Nanobody edits against a DUF447 family protein

The target is a DUF447 family protein from Candidatus Bathyarchaeota archaeon.

Target sequence: MLEIDGRVTSLLDEVKARTGKKLVLIPRGDIPVRAAVVEGAGEKRIAIQYSPERCEAGDLAHELLRAIRLNDKEWRKMAPAGLEGRRASGWIEALVHTPWILLELRRRGLSSSGILMDNFEAALQYLETEDPPYCHVEDPKLRLVFSAVNYALYLLTKDSVDYGERGVAFGLLYRMKDPTALKLGEEAAKIVKDNGCLTLKEAERAMKEIFKLFDF

Starting nanobody, numbered sequentially along the chain: QVQLVESGGGLVQAGGSLRLSCAVSGRTLSLLNVGWFRQAPGKEREFVAGIAWSRTSGYVADSAKGRFTISRDNAKNSVYLQMDSLKPEDTALYYCAASIKFFGVSIDSESFYLYWGQGTQVTVSS

Predicted complex (target, then binder):
């Protein structure tokens, strides 16, 4: 069904044309997200795993667009030295590419509201059940950064996804349980918005500023 | 809450085999993927293999393809990495990691996995 949606089919062709790489879609049940790019597919391939039961056209399109950004020859992977910086770089990379991906989805009449809502619900569950959220992460800095990134992502996506009353609860719980992450998340989201992040150069600048915000 | 405990590491001669185990305990509702990573001295930690909690077979990185197999045992709540035809280049600290529900990262990235074990040492001698 996904592969007969004309908007998805057009984007499959765009990925191949823009990146010059072979695109492989791998159906896989019960992965924790609806779709995800696999980076270890080799320099000439782009592989995306997706859940056949849960993945909708907009979810797959989100990862196809991310693959375009990450495989653009003008994009340079950025990771500060050390395990903390390398682990955090993927989270921050997701933030800085979000504005362009949401814009391109909207232009195609698509939405990744399924994958975004799943992420929000998971984050809300940790916020509700742990104090602070993610308290079992072995590195306190990584716990704080991940929490802040999730709040930033909520701020960057709440105009594209109707989180409803749970969105209000999310903000209140962050204020009560993780106010430092809330403040850092607000600052990270502002950095993304102020840079625009529609061009790769803008996204690169935002990523460097966010690394500095988190003291990497 | 979530705990991941690796075991089965040790010293083995080149060409030999080892089986690593990752025992998973605690809150398992959020564990949809378990992955193995390794870090050799002086190198960055790299993805080795991953398996979705509901699947009997998984995905293995190109560097280990044909030599390593990932599997799981639901009765023991454990995931295994069978390593055959070991090479000195496989010498590393091997970590078990559990995925989270966070989109926007690659499934074989360290960033996809929030919860990590302490690691088990594998040393392959010439």
């Amino acid at each position: 069904m996904l592969e007969i949606d004309g908007r998805v089919t057009s984007l499959l062709d765009e990925v191949k044309a823009r990146t010059g790489k072979k695109l492989v879609l791998i159906p896989r049940g019960d992965i924790p997200v609806r779709a995800a790019v696999v980076e270890g597919a080799g320099e000439k391939r782009i592989a995306i795993q997706y859940s056949p039961e849960r993945c909708e056209a907009g979810d797959l399109a989100h990862e196809l667009l991310r693959a375009i950004r990450l495989n653009d020859k003008e994009w340079r992977k950025m990771a500060p030295a050390g395990l903390e910086g390398r682990r955090a770089s993927g989270w921050i990379e997701a933030l800085v590419h979000t504005p362009w991906i949401l814009l391109e989805l909207r232009r195609r009449g698509l939405s990744s509201s399924g994958i975004l809502m799943d992420n929000f619900e998971a984050a809300l569950q940790y916020l509700e059940t742990e104090d602070p959220p993610y308290c079992h992460v072995e590195d306190p800095k990584l716990r704080l950064v991940f929490s802040a990134v999730n709040y930033a992502l909520y701020l960057l996506t709440k105009d594209s996804v109707d989180y409803g009353e749970r969105g209000v609860a999310f903000g209140l719980l962050y204020r009560m349980k993780d106010p430092t992450a809330l403040k850092l998340g607000e600052e990270a989201a502002k950095i993304v918005k102020d840079n625009g992040c529609l061009t790769l150069k803008e996204a690169e600048r935002a990523m460097k500023e966010i690394f500095k915000l988190f003291d990497f | 809450q979530v705990q991941l405990v690796e075991s089965g590491g040790g010293l083995v001669q080149a060409g030999g085999s080892l089986r690593l185990s990752c025992a998973v305990s605690g809150r398992t509702l959020s564990l949809l993927n378990v992955g193995w990573f390794r870090q050799a001295p002086g190198k960055e930690r790299e993805f080795v293999a991953g398996i979705a909690w509901s699947r009997t077979s998984g995905y293995v990185a190109d560097s280990a393809k044909g030599r390593f197999t990932i599997s799981r045992d639901n009765a023991k709540n454990s995931v295994y990495l069978q390593m055959d035809s070991l090479k000195p280049e496989d010498t590393a600290l091997y970590y078990c990691a559990a995925s989270i529900k966070f989109f926007g990262v690659s499934i074989d990235s360290e960033s996809f996995y929030l919860y990590w074990g302490q690691g088990t040492q594998v040393t392959v001698s010439s």

All structures and binding effects described here are computed, and would need to be confirmed by experiment.

Step 1 makes p.Val105Met and p.Ile107Leu in the binder's CDR3. Val105 contacts target Gly90 and Trp91, while Ile107 contacts target Ile31 and Ala36 and forms a backbone hydrogen bond with Val37. The pair is expected to hurt greatly. No reliable binding mode emerges, so the cause is uncertain, though one or both sites may need a beta-branched shape.

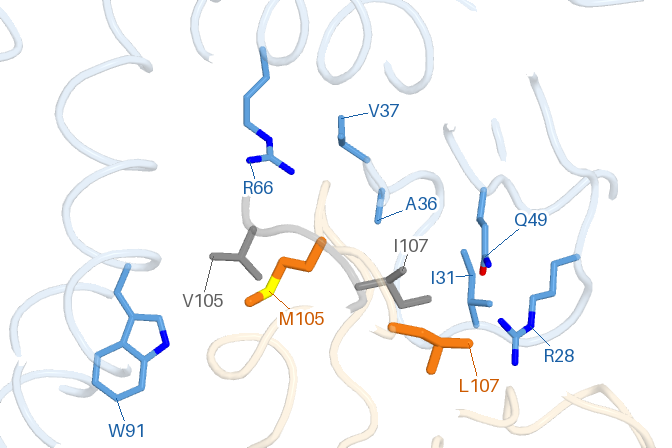
Edits p.Val105Met and p.Ile107Leu, overlaid on the parent's pose near target Ile31, Val37 and Trp91, with old side chains gray, new ones orange and target residues blue. In every panel, a dashed line is a polar contact in that particular model; the text counts only contacts that most of the models share.

Step 2 combines p.Phe103Leu and p.Leu114Phe in CDR3. Phe103 lies against target His62, Ile115, Leu116, Asn119 and Leu153. Leu114 meets target Trp91, Tyr134, Val137 and Phe146, and its backbone hydrogen-bonds to Arg87. The variant ranks far lower and cannot be placed with confidence. Both edits stay hydrophobic, suggesting that size and shape also matter.

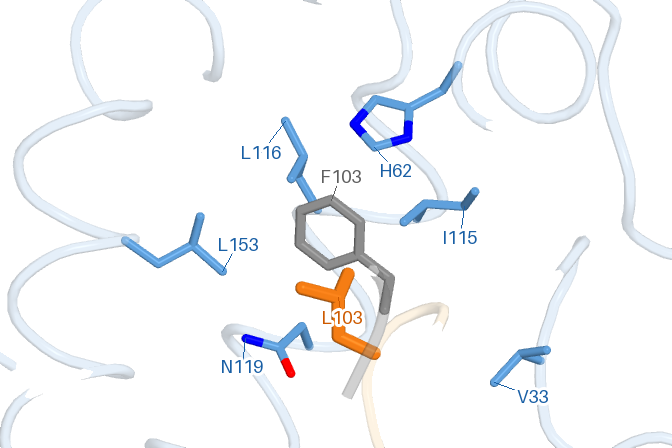
Edit p.Phe103Leu among target His62, Ile115, Leu116, Asn119 and Leu153.

Step 3 introduces p.Leu32Lys in CDR1 and p.Phe112Val in CDR3. Leu32 has no persistent target contact, whereas Phe112 covers target Pro32 and Val33. The calculation strongly disfavors the pair and finds no dependable pose. Valine may be too short for that nonpolar patch, but the added charge could also be responsible.

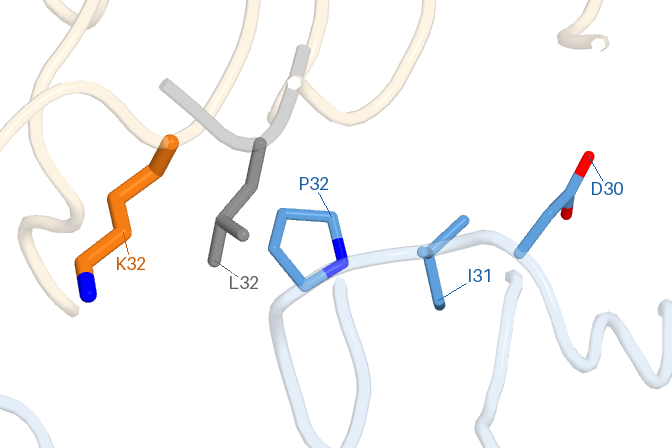
Edit p.Leu32Lys beside target Asp30, Ile31 and Pro32.

Step 4 tests p.Arg27Tyr in CDR1 with p.Ser106Leu in CDR3. Arg27 forms a salt bridge with target Glu130, and Ser106 hydrogen-bonds to target Glu39 and the Val37 backbone. The change is computed to be unfavorable. Tyr27 hydrogen-bonds to Glu130 and touches target His136, but Leu106 only grazes the target. The pose shifts, and binder Phe102 loses target Phe146 and Asn150, possibly because leucine is too bulky at 106.

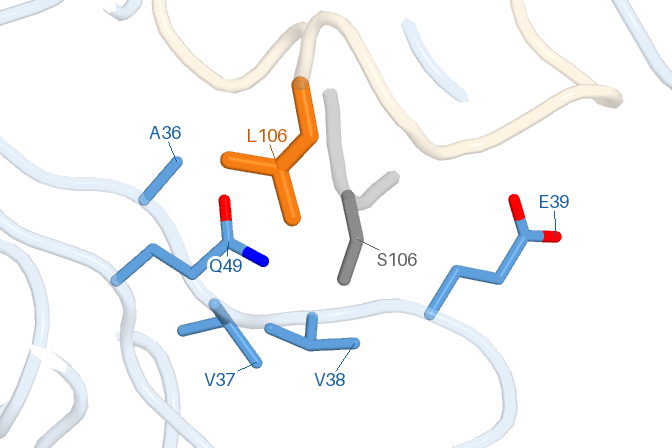
Edit p.Ser106Leu near target Ala36, Val37 and Glu39, with the parent overlaid on the new pose.

Step 5 returns to two positions with p.Leu32Pro and p.Ser106Gly, replacing the leucine that lacks steady contact and the serine bonded to target Val37 and Glu39. The variant ranks higher and becomes the parent. Binder Pro32 rests against the target's own Pro32, Gly106 makes little contact, and binder Ser109 picks up a hydrogen bond to Glu39. Proline may steady CDR1 and glycine may ease the fit of CDR3, although their contributions cannot be separated.

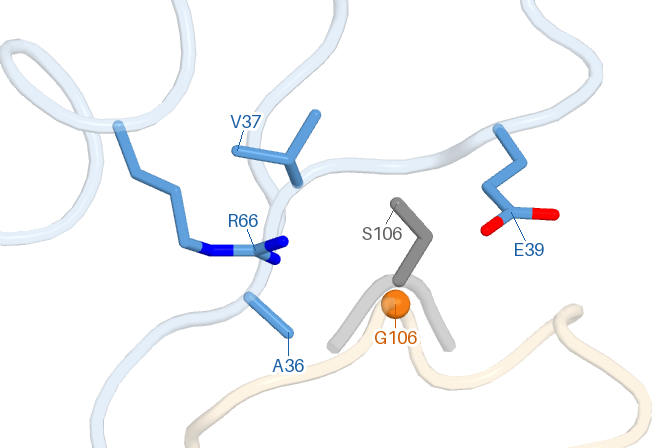
Edit p.Ser106Gly near target Ala36, Val37, Glu39 and Arg66.

Step 6 pairs p.Ser57Asn in CDR2 with p.Leu114Asn. Ser57 skims target Asp30, and Leu114 now contacts target Trp91, Val137 and Phe146. The effect is computed to be highly unfavorable. Asn57 remains peripheral, while Asn114 touches target His136 and Val137 and has a backbone bond to Arg87, but leaves both aromatic rings. Binder Ile100 also loses Phe146. A polar amide is probably a poor match for this hydrophobic site.

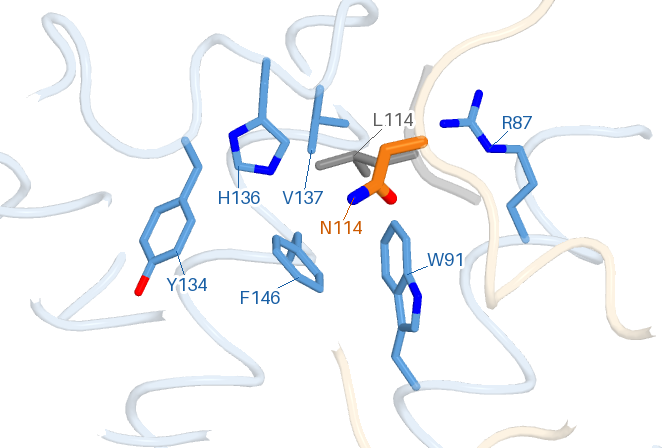
Edit p.Leu114Asn among target Arg87, Trp91, His136, Val137 and Phe146.

Step 7 makes p.Arg55Lys in CDR2 and p.Gly104Leu in CDR3. Arg55 touches target Gly29 and Asp30 and hydrogen-bonds to the Gly29 backbone, while the Gly104 backbone bonds to target Arg66. The calculation favors the pair, and both edits enter the parent. Lys55 keeps only Asp30, but Leu104 reaches target Ile115, Leu116 and Leu153, and neighboring Phe103 trades target His62 for Val33 and Asp118. Burying a leucine among aliphatic side chains plausibly outweighs the lost hydrogen bonds.

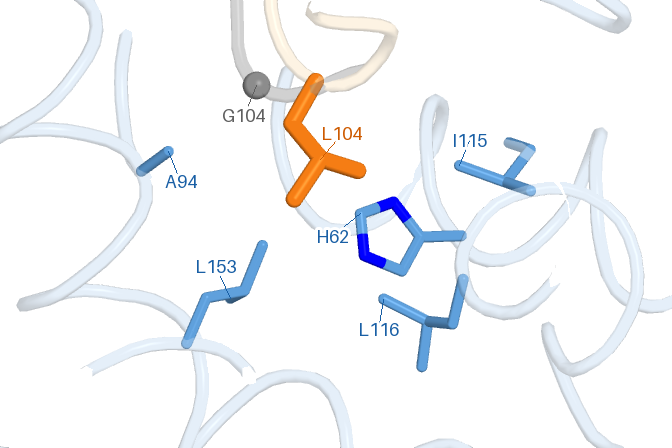
Edit p.Gly104Leu beside target Ile115, Leu116 and Leu153.

Step 8 introduces p.Asp108Leu and p.Leu114Val in CDR3. Asp108 lies along target Val38 and Glu39 and hydrogen-bonds to the backbone of Glu39 and Gly40. Leu114 contacts target Trp91, Val137, Leu142 and Phe146. These edits are expected to hurt substantially. Leu108 retains only Val38, and Val114 makes just glancing contacts. Leucine's side chain cannot accept hydrogen bonds, and valine seems too short to fill the site, so both may contribute.

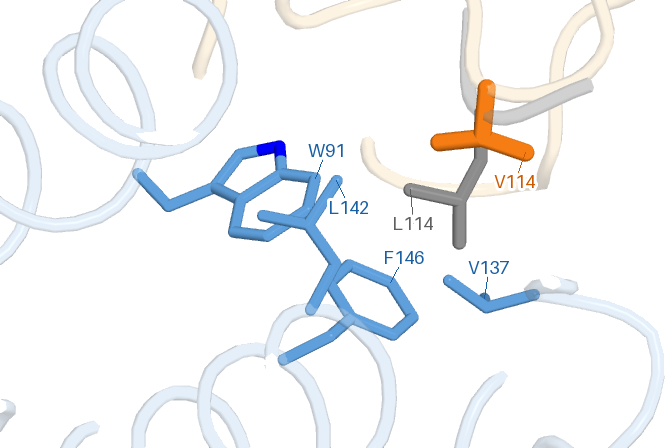
Edit p.Leu114Val facing target Trp91, Val137, Leu142 and Phe146.

Step 9 replaces the same two residues, with the same starting contacts, through p.Asp108Gln and p.Leu114Pro. The variant ranks lower than the parent. Gln108 loses the bonds to the target backbone, perhaps because it is longer than aspartate. Pro114 holds target Phe146 and has a backbone bond to Arg87, but gives up Trp91, Val137 and Leu142. Keeping Phe146 may be why the penalty is milder than in steps 6 and 8.

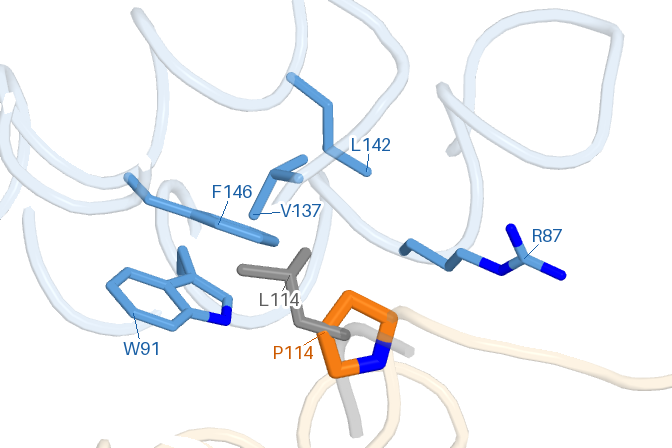
Edit p.Leu114Pro near target Arg87, Trp91, Val137, Leu142 and Phe146.

Step 10 tests p.Gly106Tyr and p.Ser109His in CDR3. Gly106 sits loosely by target Ala36, Val37 and Arg66, and Ser109 hydrogen-bonds to target Glu39. The pair is disfavored by the calculation. Tyr106 gains contacts with target Val37, Val38, Glu39 and Leu70, while His109 loses the hydrogen bond. That loss may outweigh the added packing, or bulk at 106 may strain the loop, as step 4 also suggests.

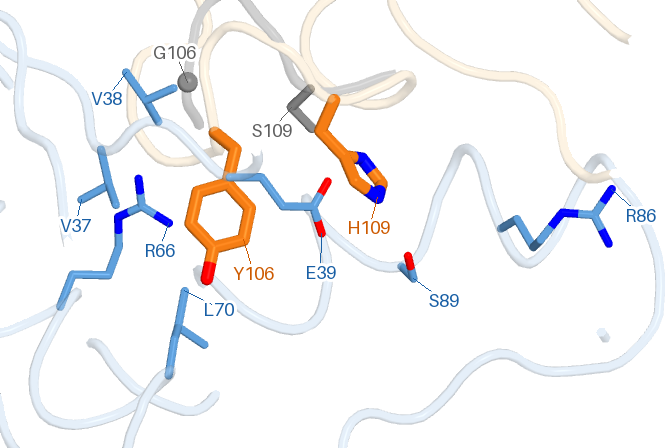
Edits p.Gly106Tyr and p.Ser109His near target Val37, Val38, Glu39, Leu70 and Arg86.

Step 11 makes p.Ile100Pro and p.Lys101Leu in CDR3. Ile100 contacts target Tyr126, Tyr134 and Phe146, while Lys101 touches target Ala122 and hydrogen-bonds to Gln125. The edits are expected to help and are carried forward. Pro100 keeps Tyr126 and Phe146, Leu101 turns to target Pro32, and binder Phe102 regains target Asn150. Proline may stiffen the loop while still fitting against aromatic rings, and leucine adds a nonpolar contact, but neither is tested alone.

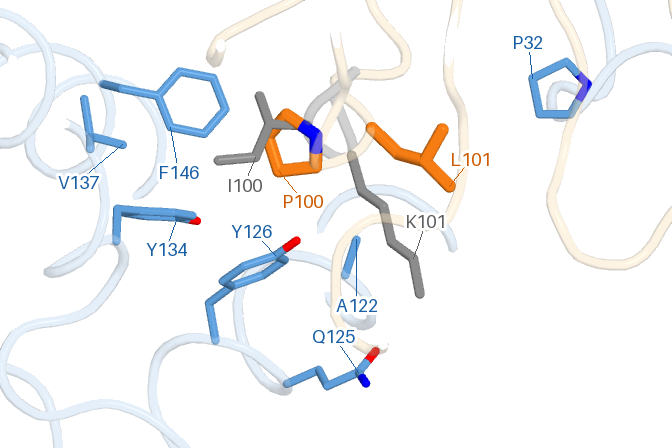
Edits p.Ile100Pro and p.Lys101Leu among target Pro32, Ala122, Gln125, Tyr126 and Phe146.

Step 12 combines p.Ser109Leu and p.Phe112Met. Ser109 still bonds to target Glu39, and Phe112 still covers target Pro32 and Val33. The variant ranks much lower, and its placement is too uncertain to assign contacts. Read with steps 3 and 10, this suggests a need for the hydroxyl at 109, the aromatic ring at 112, or both.

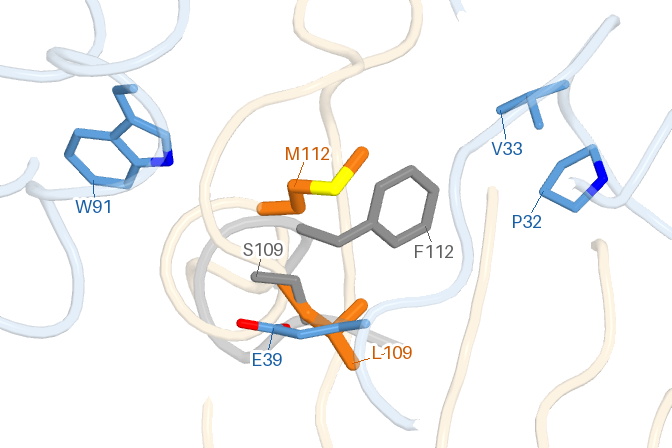
Edits p.Ser109Leu and p.Phe112Met, overlaid on the parent's pose near target Pro32, Val33, Glu39 and Trp91.

Step 13 introduces p.Arg27Pro in CDR1 and p.Gly58Tyr in CDR2. Arg27 pairs with target Glu130 and touches His136, while Gly58 only brushes target Asp30. The ranking is essentially unchanged, and the parent is retained. Pro27 keeps His136 without the salt bridge, and Tyr58 finds no lasting partner. The salt bridge therefore appears dispensable, which would point to position 106 as the likelier problem in step 4.

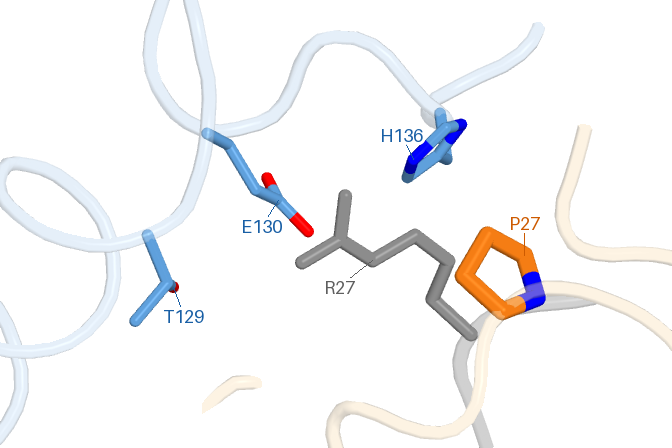
Edit p.Arg27Pro near target Thr129, Glu130 and His136.

Step 14 pairs p.Ser30Phe in CDR1 with p.Ser111Gln in CDR3. The Ser30 backbone hydrogen-bonds to target Tyr126. Ser111 sits against target Gly90, bonding to the backbone of Arg87 and Gly90 and, through its own backbone, to Trp91. The change is computed to be unfavorable. Phe30 touches target Gln125 in place of the Tyr126 bond. Gln111 keeps the Trp91 bond but otherwise bonds to target Ser89 and the Arg86 backbone, and binder Trp116 loses Arg87. A small hydroxyl side chain probably fits this helix surface better.

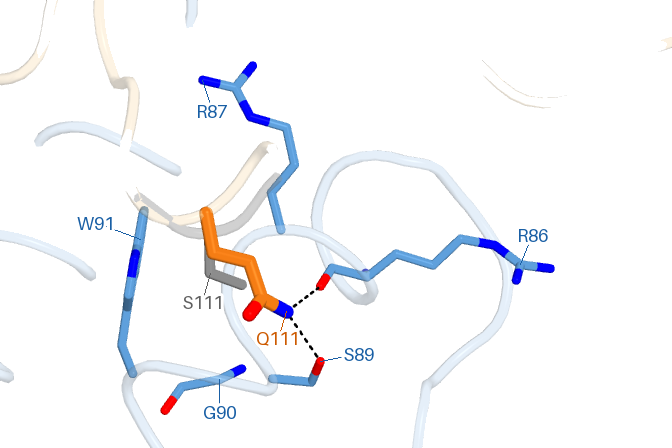
Edit p.Ser111Gln beside target Arg86, Arg87, Ser89, Gly90 and Trp91.

The best design is the parent from step 11, carrying p.Leu32Pro, p.Arg55Lys, p.Ile100Pro, p.Lys101Leu, p.Gly104Leu and p.Ser106Gly. It ranks far higher than the starting nanobody, and its interface is predicted with confidence.

Best design: QVQLVESGGGLVQAGGSLRLSCAVSGRTLSLPNVGWFRQAPGKEREFVAGIAWSKTSGYVADSAKGRFTISRDNAKNSVYLQMDSLKPEDTALYYCAASPLFFLVGIDSESFYLYWGQGTQVTVSS

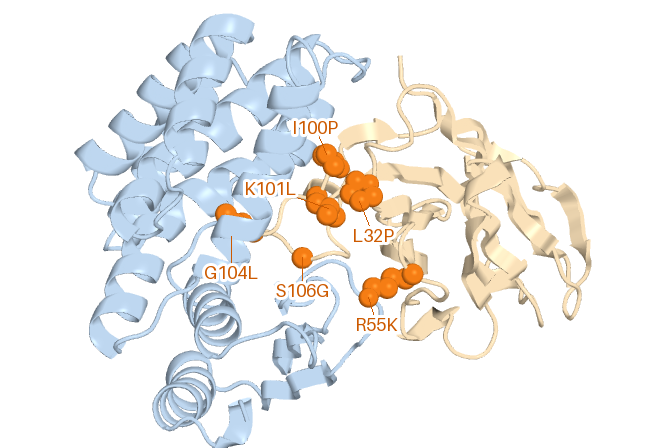
The whole final complex, with the target pale blue, the binder pale orange and side chains that differ from the start as orange spheres.

The predictions favor a binder whose CDR3 carries the interface with closely fitted hydrophobic side chains. Pro100, Phe102, Leu104 and Leu114 cover the target surface formed by Trp91, Ala94, Leu116, Tyr126, Val137, Phe146 and Leu153, with Val105 against target Gly90. Leu101, Phe103, Ile107 and Phe112 gather around the target loop from Ile31 to Val33, joined by the binder's CDR1 Pro32 when it is first introduced. Short polar residues supply the hydrogen bonds, with Asp108 and Ser109 at target Glu39 and Gly40, and Ser111 at target Arg87 and Gly90.

Because edits come in pairs, each positional preference remains an inference. The calculations favor glycine at binder position 106 and appear tolerant at 27 and 58. They argue against bulk at 106, larger side chains at 108, 109 and 111, loss of the rings at 103 and 112, and replacing Leu114, where all four variants rank lower.